# Nanobody Mutants Against a DUF1330 Domain-Containing Protein

The target is a DUF1330 domain-containing protein from Bacteroidota.

Target sequence, numbered from its first residue: MAITLMVSIKVEDFAKWKAAFDAAASMREKMGIKILGIFQEVVDERSVSLISEYPSLEVAKAILASPEWEAAQQKAGVIGGFQVTYFNKVQ

Starting nanobody, numbered sequentially along the chain: QVQLVESGGGLVQAGGSLRLSCAASGITDSTFIIGWYRQAPGKERELVAGIVVRADIGYYADSVKGRFTISRDNAKNTVYLQMNSLKPEDTAVYYCAALLLGPGFLAYWGQGTQVTVSS

Predicted complex (target, then binder):
């Protein structure tokens, strides 16, 4: 079953990160990932949270744990704050 | 380079089964996902099923869940799509693809195999 999750990160530079994120849109589509929202913290624009839908909890965990995914995050300028929360959708 | 060759397509009656094969060569540890996609006439290519290579975990589009199964034979670098309970709306060209998360986010595609489901 599809799973909703929030990923919270700190990025070195938002514009650099957003450009890399946008460039990966076609790949996310092929992986079955949907972006539901992108948010910046009200004070620190480098603190970013994404709400996404992945094909399943097991797939999301496999993707987020992979060295290839971690390397892509580092190249995009993710420098910390990485936190993941998985949700059940109630409405 | 990654090269992908699909086989196993054909004509089948509704309710029938087919097994598609995707023979992959040039697969390296950087291959992240191998998946099946399909394109019906007049429609855009859509995801059917994928497998996360490192974790050996499959996932499916809602339209095929419970009917299709993706699997991988690591020794032969072959990915299979077992298609059961086929419906006319499953008629499409089926493509295998390998997705790499390296620089540039690369996708390698096969040439496709036709599946036709008659009523």
């Amino acid at each position: 079953m599809a799973i909703t999750l929030m990923v919270s990160i700190k990025v070195e530079d938002f514009a650099k990160w957003k450009a890399a994120f946008d460039a990966a849109a076609s790949m996310r589509e092929k992986m079955g990932i949907k972006i539901l929202g992108i948010f910046q913290e009200v004070v620190d624009e480098r603190s970013v949270s994404l709400i996404s839908e992945y094909p399943s909890l097991e797939v999301a965990k496999a993707i987020l744990a992979s060295p290839e995914w971690e390397a892509a995050q580092q190249k995009a300028g993710v420098i910390g704050g990485f936190q993941v929360t998985y949700f059940n959708k109630v409405q | 380079q990654v090269q992908l060759v699909e086989s196993g397509g054909g004509l089948v009656q509704a309710g029938g089964s087919l097994r598609l094969s995707c023979a992959a060569s040039g697969i390296t540890d950087s291959t992240f996902i191998i998946g099946w996609y399909r394109q019906a006439p007049g429609k855009e290519r859509e995801l059917v099923a994928g497998i996360v290579v490192r974790a050996d975990i499959g996932y499916y589009a809602d339209s095929v869940k419970g009917r299709f199964t993706i699997s991988r034979d690591n020794a032969k670098n072959t990915v299979y799509l077992q298609m059961n309970s086929l419906k006319p709306e499953d008629t499409a060209v089926y493509y295998c693809a390998a997705l790499l998360l390296g620089p540039g986010f690369l996708a390698y595609w096969g040439q496709g195999t036709q599946v036709t489901v008659s009523s």

The structures and the binding outcomes below all come from computation; none was measured in a laboratory.

## 1. F32W, G58V and L106A

Problem: The starting nanobody is the first working design. A mutant changes Phe32 in CDR1 to a larger aromatic, Gly58 in CDR2 to valine, and Leu106 in CDR3 to alanine. Is it a better or a poorer predicted binder?

Solution: It is a far poorer predicted binder, so the working design stands. Phe32 had packed against the target's Met31, Ile63 and Ser66, while Gly58 and Leu106 made only slight contact with Val59 and Met27. The mutant gives no reliable pose, so its new contacts can't be read. Extra bulk at 32 and 58 may fit poorly, but the three mutations can't be separated.

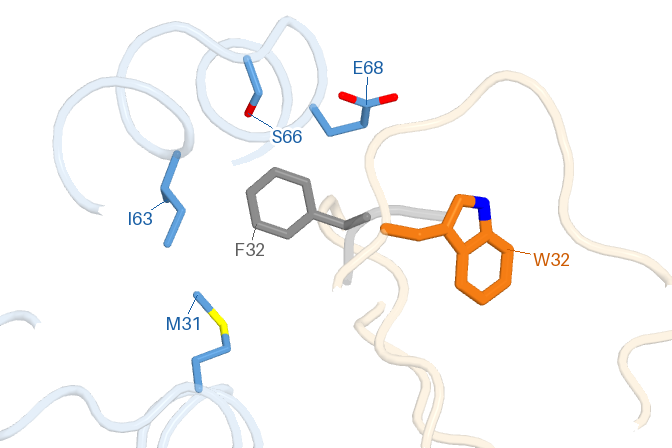
F32W, with the old side chain in gray, the new one in orange, and the target's Met31, Ile63, Ser66 and Glu68 in blue. These views use one predicted model apiece and draw its polar contacts as dashes; the discussion ignores those that don't recur across predictions.

## 2. R54S

Problem: Arg54 in CDR2 is long and positively charged. R54S replaces it with a short, neutral side chain. What does the prediction say?

Solution: This mutant is a poorer predicted binder, and Arg54 stays. Arginine packed on the target's Pro67 and formed a salt bridge with Glu68; Ser54 only grazes Ser66 and Glu68. Elsewhere, Phe32 loses Ser66 and Phe105 loses Ala72. The likely reason is charge: serine has none to pair with the acidic Glu68.

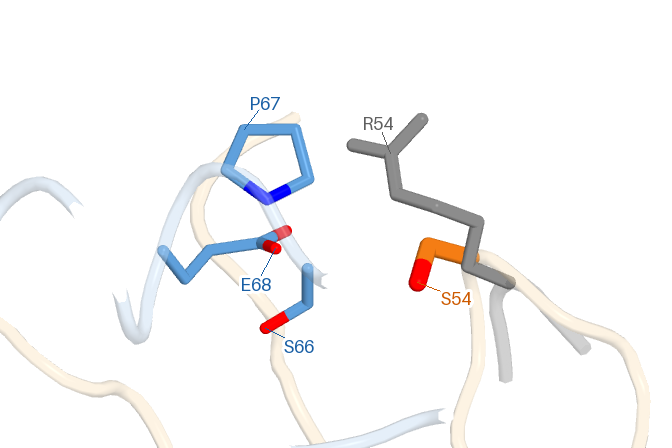
R54S beside the target's Ser66, Pro67 and Glu68.

## 3. S30H, F32Q, R54M and L99Y

Problem: Four mutations arrive together: S30H and F32Q in CDR1, R54M in CDR2, and L99Y in CDR3. Does the set help?

Solution: No, it is a far poorer predicted binder, and none of the four is kept. In the working design, Ser30 lightly touches the target's Glu68, Phe32 packs on Met31, Ile63 and Ser66, Arg54 holds Pro67 and Glu68, and Leu99 packs on Met27 and Lys30. No dependable pose emerges for the mutant. F32Q puts a polar group where an aromatic ring met mostly nonpolar side chains, a plausible handicap, though the blame can't be divided.

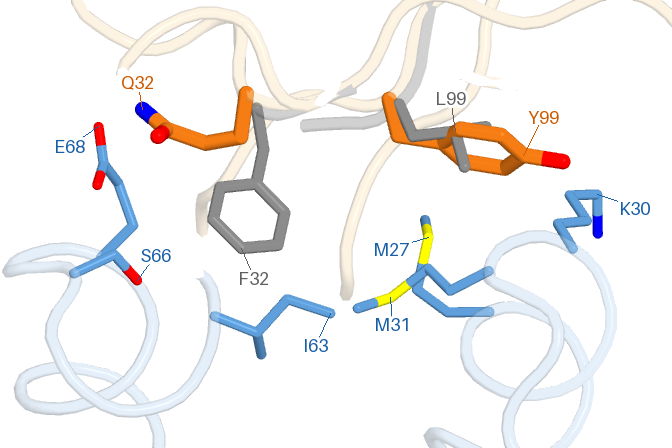
F32Q and L99Y, laid onto the earlier design's pose, near the target's Met27, Lys30, Met31, Ile63, Ser66 and Glu68.

## 4. R54Y, L101I and P103T

Problem: Here R54Y in CDR2 trades charge for an aromatic ring, while L101I and P103T alter CDR3. Which way does the balance tip?

Solution: Neither way: the mutant is about as good a predicted binder as the working design, which is retained. Tyr54 packs on the target's Ser66 and Pro67 but gives up the salt bridge with Glu68. Ile101 keeps Glu68 and loses Met27 and Trp69, and Phe105 loses Ala72. Thr103 gains a hydrogen bond from its backbone to Lys75. These gains and losses may roughly cancel.

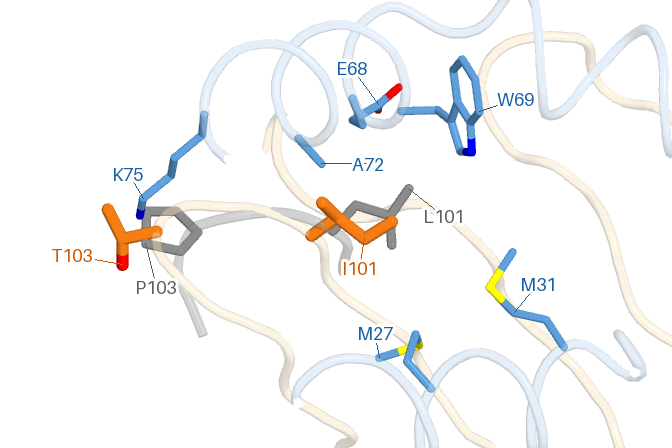
L101I and P103T with the target's Met27, Met31, Glu68, Trp69, Ala72 and Lys75.

## 5. L99I

Problem: Leu99 lies in CDR3. L99I keeps the side chain nonpolar and the same size, moving only its branch point. Does so small a change matter?

Solution: It matters a great deal: the mutant is a far poorer predicted binder, and Leu99 remains. Leucine packed on the target's Met27 and Lys30, whereas the isoleucine version has no pose that can be trusted. Since this mutation stands alone, the drop belongs to it. Side-chain shape is the probable cause, as size and polarity hardly change.

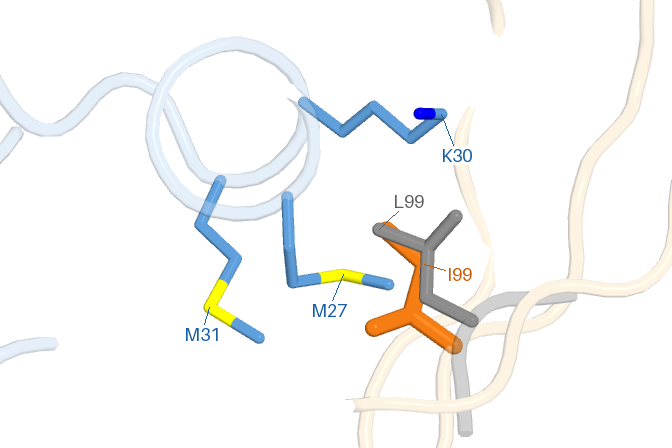
L99I and the target's Met27, Lys30 and Met31.

## 6. F105I

Problem: F105I, in CDR3, swaps an aromatic ring for a smaller, branched nonpolar side chain. How does the mutant compare?

Solution: It is a poorer predicted binder, so Phe105 is kept for now. Phenylalanine packed on the target's Ala24, Met27 and Ala72; Ile105 holds only Met27. A smaller side chain reaching fewer neighbors is a reasonable explanation.

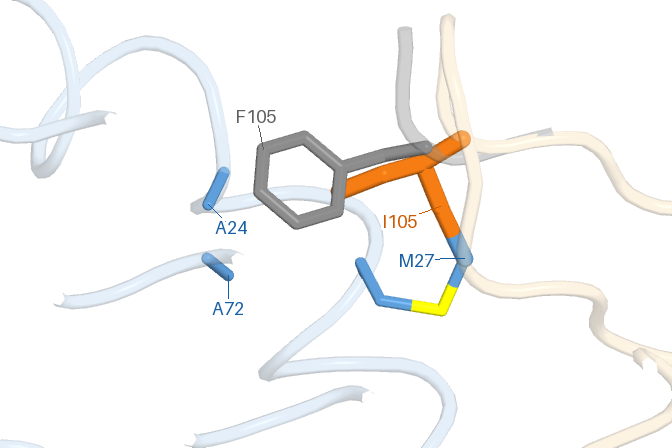
F105I among the target's Ala24, Met27 and Ala72.

## 7. F105N

Problem: The same CDR3 position now receives asparagine, which is small, polar and uncharged. Would you expect this to beat phenylalanine?

Solution: The mutant is a far better predicted binder, and F105N enters the working design. Yet Asn105 keeps only the packing on the target's Met27, exactly what Ile105 kept, so the contacts don't explain the gain. Polarity is what separates asparagine from the other two, and it may suit this spot better than a greasy side chain does.

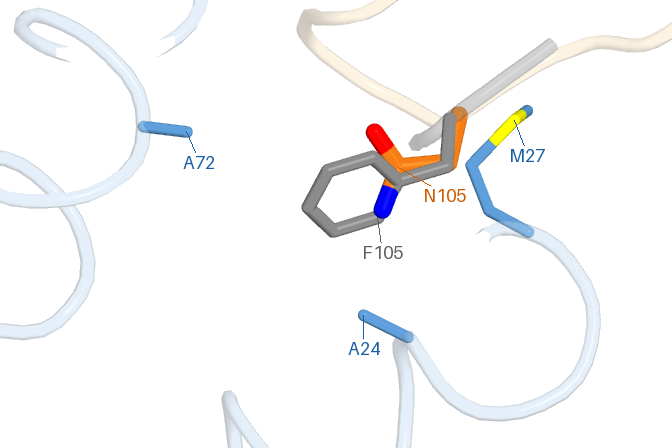
F105N among the target's Ala24, Met27 and Ala72.

## 8. I57V, L101F and A107D

Problem: With Asn105 in place, I57V trims a CDR2 side chain, L101F adds a ring in CDR3, and A107D adds a negative charge there. Is this an improvement?

Solution: The mutant is a poorer predicted binder, and all three mutations are dropped. Some contacts do look good: Val57 keeps the target's Glu58 and adds Val59, and Asp107 forms a salt bridge with Lys30, as opposite charges can. But Phe101 exchanges Met27 for Met31 while keeping Glu68 and Trp69, and Leu99 loses Met31. Which change costs most is unclear here.

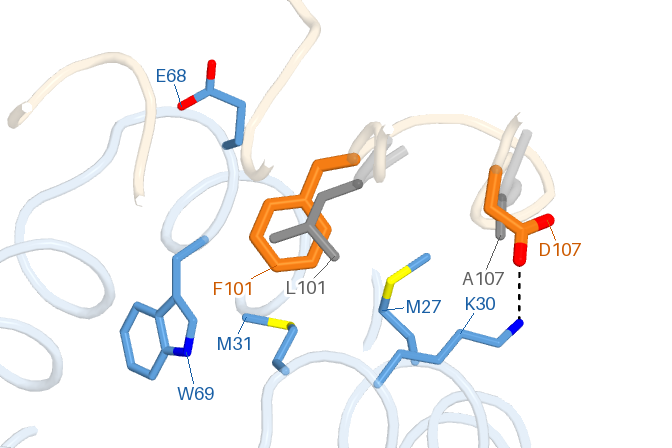
L101F and A107D with the target's Met27, Lys30, Met31, Glu68 and Trp69.

## 9. I33G, V52F, L99R and L101A

Problem: This mutant removes a side chain in CDR1 (I33G), enlarges one in CDR2 (V52F), and changes two CDR3 leucines (L99R and L101A). What follows?

Solution: A far poorer predicted binder follows, and the working design is unchanged. Ile33 packed on the target's Met31, Val52 lightly touched Val59 and Ala62, Leu99 packed on Met27, Lys30 and Met31, and Leu101 on Met27, Glu68 and Trp69. The mutant's own pose is too uncertain to interpret. L99R sets a positive charge near Lys30, which may repel it, but four mutations share the result.

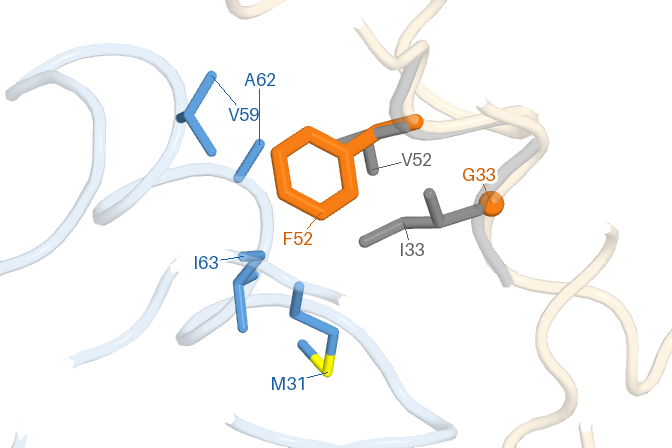
V52F and I33G, laid onto the earlier design's pose, near the target's Met31, Val59, Ala62 and Ile63.

## 10. G104F

Problem: Gly104 in CDR3 has no side chain beyond a hydrogen. G104F installs a large aromatic ring. Does the ring find a use?

Solution: Hardly: the mutant is roughly level with the working design as a predicted binder, and Gly104 stays. Neither residue makes a lasting contact with the target. Neighboring Pro103 does gain a backbone hydrogen bond to the target's Lys75, without visible benefit. A ring that rests on nothing probably adds little.

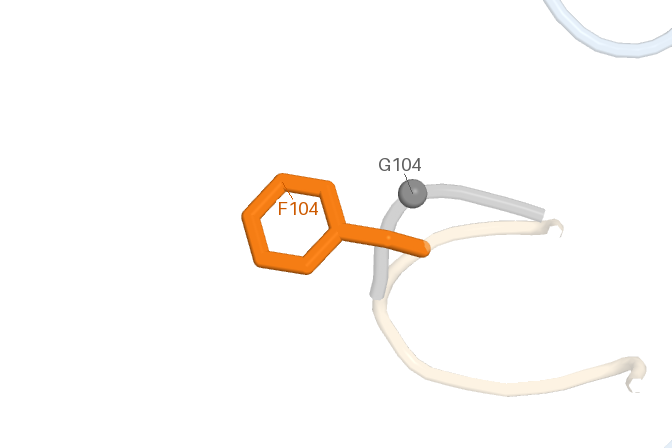
G104F, with no target residue close enough to be drawn.

## 11. I57V, L106K and A107D

Problem: I57V and A107D return, this time with L106K, which gives CDR3 a long, positively charged side chain. Does the new company change the answer?

Solution: It does. This mutant is a better predicted binder, and all three mutations join F105N in the working design. Val57 packs on the target's Glu58, Val59 and Ala62, where Ile57 held only Glu58. Asp107 keeps the packing on Lys30 and adds a salt bridge, a natural match of opposite charges. Lys106, like Leu106, just brushes Met27. The trio can't be split, so no single mutation earns the credit.

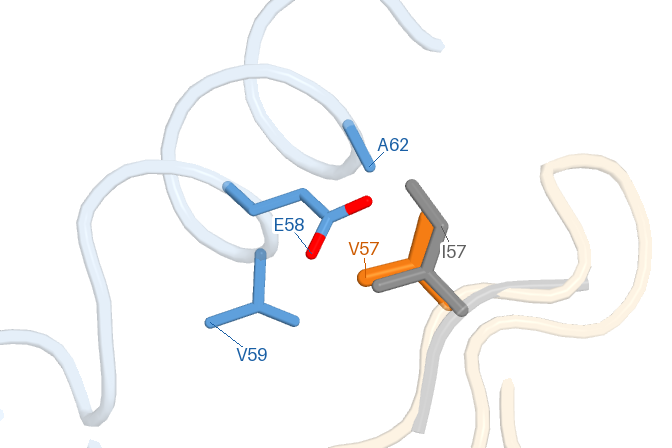
I57V beside the target's Glu58, Val59 and Ala62.

## 12. F32I, L99F, L100F and P103R

Problem: F32I removes a ring from CDR1, while L99F and L100F add two to CDR3 and P103R adds a positive charge. Does this redistribution pay?

Solution: The mutant is a far poorer predicted binder; nothing is carried forward. Phe32 had packed on the target's Met31, Ile63, Ser66 and Glu68, and Leu99 on Met27, Lys30 and Met31. Leu100 and Pro103 merely skimmed Met27 and Lys75. With no believable pose, the replacements can't be judged one by one. Arg103 would bring like charge toward Lys75, one possible problem among several.

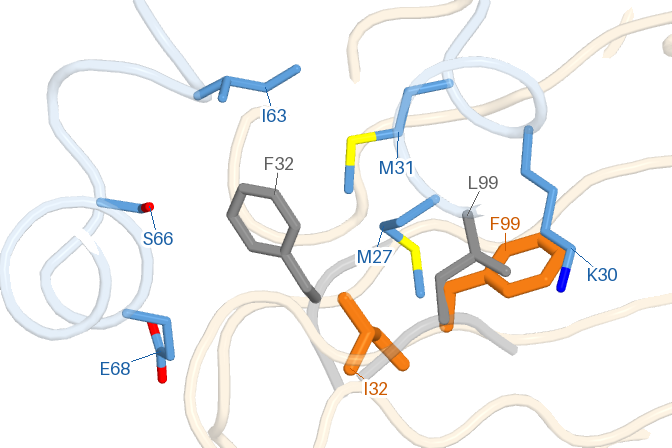
F32I and L99F with the target's Met27, Lys30, Met31, Ile63, Ser66 and Glu68.

## 13. R54S, L100G and N105F

Problem: R54S is back in CDR2, joined in CDR3 by L100G and by N105F, which restores the original phenylalanine. How does this combination fare?

Solution: It is a far poorer predicted binder, and the working design keeps Arg54, Leu100 and Asn105. Those residues packed on the target's Pro67, touched Met27 lightly, and packed on Met27, respectively. The mutant has no clear pose. Undoing F105N and removing arginine's charge both point the wrong way on earlier evidence, though L100G may contribute too.

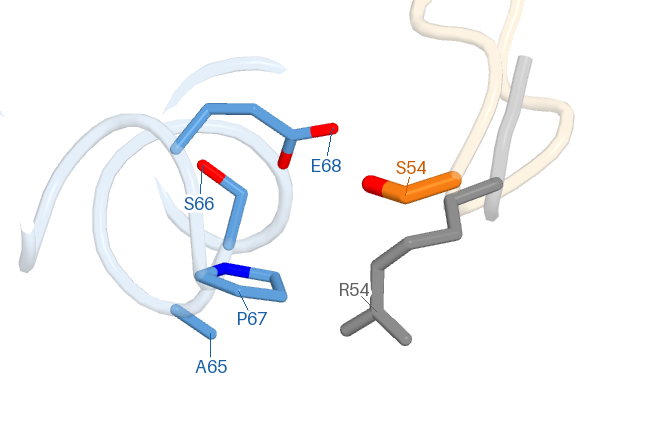
R54S near the target's Ala65, Ser66, Pro67 and Glu68.

## 14. A55F, L100W, P103Y and N105E

Problem: Three mutations add aromatic bulk: A55F in CDR2, and L100W and P103Y in CDR3. The fourth, N105E, adds a negative charge in CDR3. Do larger side chains gain ground?

Solution: They gain contacts, but the mutant is a poorer predicted binder and is set aside. Phe55 packs on the target's Ala62 and Ala65, and Tyr103 on Lys75. Trp100 still only skims Met27, and Glu105 still packs there. In exchange, Leu101 loses Met27 and Asp107 loses its packing on Lys30. The added bulk may disturb these established contacts.

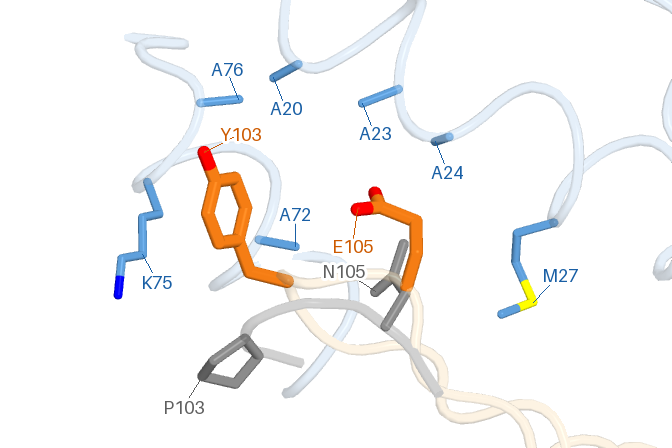
N105E and P103Y with the target's Ala20, Ala23, Ala24, Met27, Ala72, Lys75 and Ala76.

## 15. L101F

Problem: L101F, seen earlier in company, is now tested alone in CDR3. Is the larger aromatic side chain welcome?

Solution: Not in this setting: the mutant is a poorer predicted binder, and Leu101 stays. Phe101 keeps the target's Glu68 and Trp69 but trades Met27 for Met31. Around it, Phe32 loses Glu68, Arg54 loses Pro67 and Val57 loses Ala62. The ring's size probably crowds its neighbors.

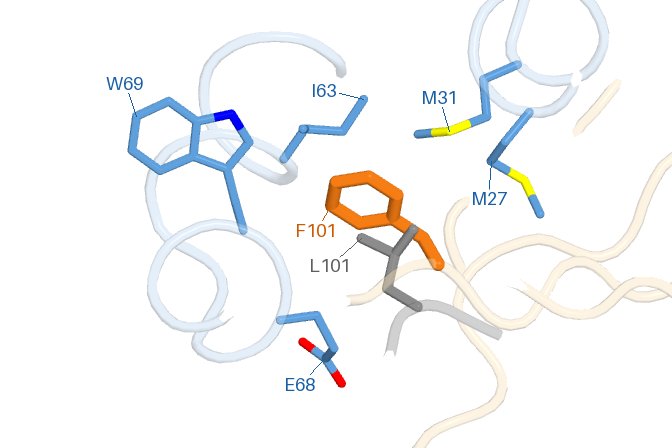
L101F among the target's Met27, Met31, Ile63, Glu68 and Trp69.

## 16. V52L, Y59I, N105Y and K106L

Problem: V52L and Y59I change CDR2, and N105Y and K106L change CDR3. Every replacement except Tyr105 is purely nonpolar. What is the verdict?

Solution: The mutant is a far poorer predicted binder, leaving the working design as it was. Val52 had packed on the target's Ala62 and Asn105 on Met27, with Lys106 barely in reach of Met27. Tyr59 packed on Met31, Pro55 and Val59, and its side chain hydrogen-bonded to the backbone of Met31. The mutant's pose is unresolved. Isoleucine can't make that side-chain hydrogen bond, which may be part of the cost.

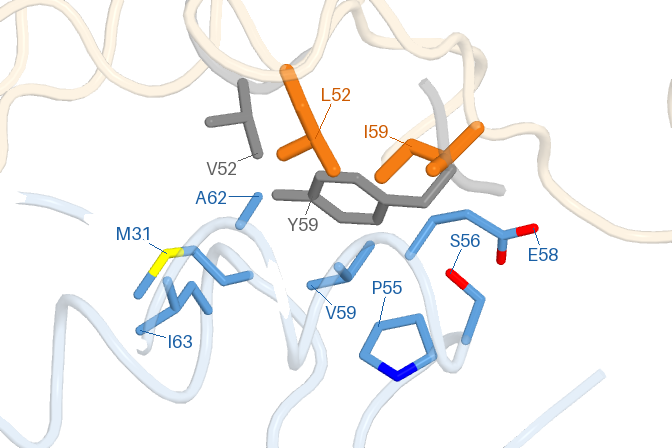
Y59I and V52L with the target's Met31, Pro55, Ser56, Glu58, Val59, Ala62 and Ile63.

## 17. Y59N

Problem: Y59N, a lone mutation in CDR2, replaces a large aromatic side chain with a small polar one. Can asparagine stand in for tyrosine?

Solution: It can't, by this prediction: the mutant is a far poorer predicted binder, and Tyr59 remains. Asn59 still packs on the target's Pro55 and Val59, but both the packing on Met31 and the hydrogen bond to its backbone vanish. Leu101 also loses Met27. Asparagine is polar enough to hydrogen-bond, so its shorter reach is the likelier fault.

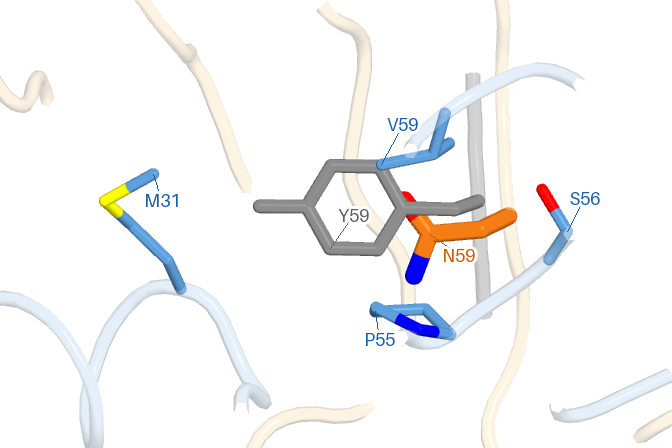
Y59N near the target's Met31, Pro55, Ser56 and Val59.

## 18. V57I, Y59M, L99P and G104S

Problem: V57I restores the original CDR2 isoleucine and Y59M removes a ring nearby, while L99P and G104S alter CDR3. Does any of this help?

Solution: Together they make a far poorer predicted binder, and none is adopted. Val57 had packed on the target's Glu58, Val59 and Ala62; Tyr59 and Leu99 both held Met31 among other contacts; Gly104 had no steady contact. No firm pose is available for the mutant. Single mutations at 59 and 99 have already proved costly, so Y59M and L99P are plausible culprits, not proven ones.

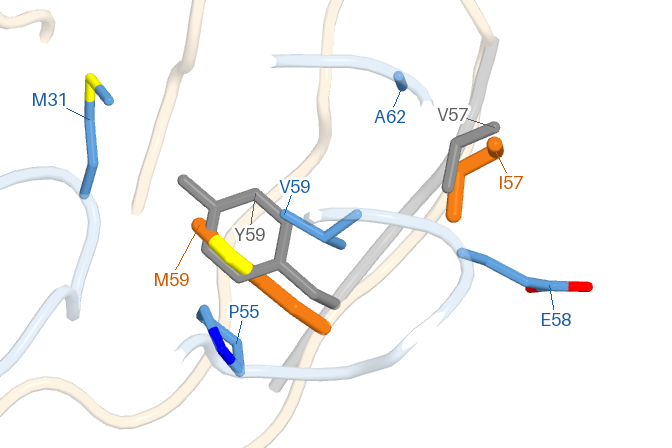
Y59M and V57I with the target's Met31, Pro55, Glu58, Val59 and Ala62.

## 19. F32P, L101F, G104F and K106L

Problem: F32P takes the ring out of CDR1, L101F and G104F put rings into CDR3, and K106L restores the original leucine. Is the new arrangement better?

Solution: Yes, it is a better predicted binder, and all four mutations enter the working design. Pro32 has no steady contact, but Phe101 now packs on the target's Met27, Met31, Ile63, Ser66 and Glu68, covering all that Phe32 had touched. Thr31 gains hydrogen bonds to Glu68, and Pro103 packs on Ala71. Phe104 brushes Lys75, Leu106 still brushes Met27, and Val57 loses Val59 and Ala62. Removing one bulky ring may make room for the other, though the four mutations were not separated.

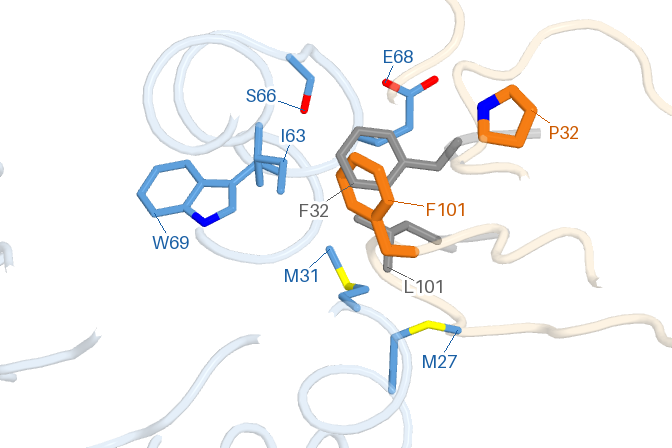
L101F and F32P with the target's Met27, Met31, Ile63, Ser66, Glu68 and Trp69.

## The best design overall

The last mutant is the best of the series, and a far better predicted binder than the starting nanobody. It differs from the start by F32P, I57V, L101F, G104F, F105N and A107D.

Final sequence: QVQLVESGGGLVQAGGSLRLSCAASGITDSTPIIGWYRQAPGKERELVAGIVVRADVGYYADSVKGRFTISRDNAKNTVYLQMNSLKPEDTAVYYCAALLFGPFNLDYWGQGTQVTVSS

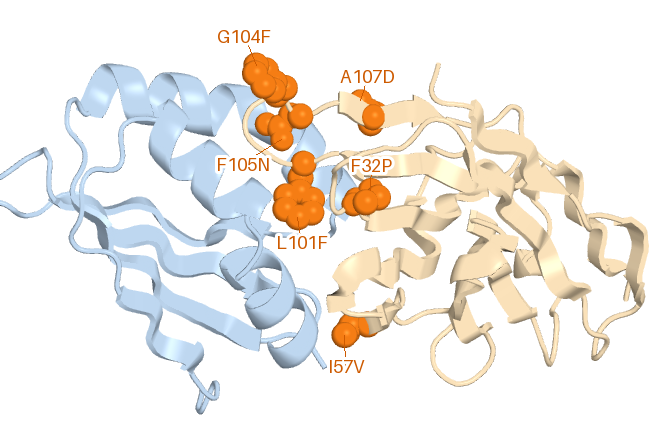
The whole final complex, with the target in pale blue, the binder in pale orange, and the side chains that differ from the start as orange spheres.

## What this target wants from a binder

The predictions favor a nonpolar center with polar anchors around it. The firmest lessons come from single mutations. Leu99, against the target's Met27, Lys30 and Met31, should stay leucine, since even isoleucine is far poorer. Tyr59 should stay tyrosine, packing near Met31 and hydrogen-bonding to its backbone. Position 105 favors small, neutral, polar asparagine over phenylalanine or isoleucine, for reasons the contacts don't show.

Charge matters at the edges. Arg54 suits the acidic Glu68, and serine there is poorer, although tyrosine came out even in a mixed mutant. Asp107 pairs with Lys30, but its value was never isolated.

Positions 32 and 101 are best considered together. Phe101 is poorer beside Phe32, yet appears in the best design beside Pro32. One well-placed ring over Met31 and Ile63 seems preferable to two, with the doubt that other mutations came along.

The predictions advise against exchanging Leu99 or Tyr59, and against judging a mutation by its number of contacts alone. Added bulk at 52, 55, 58 or 100 appeared only in poorer mutants, always in company, so there the warning is tentative.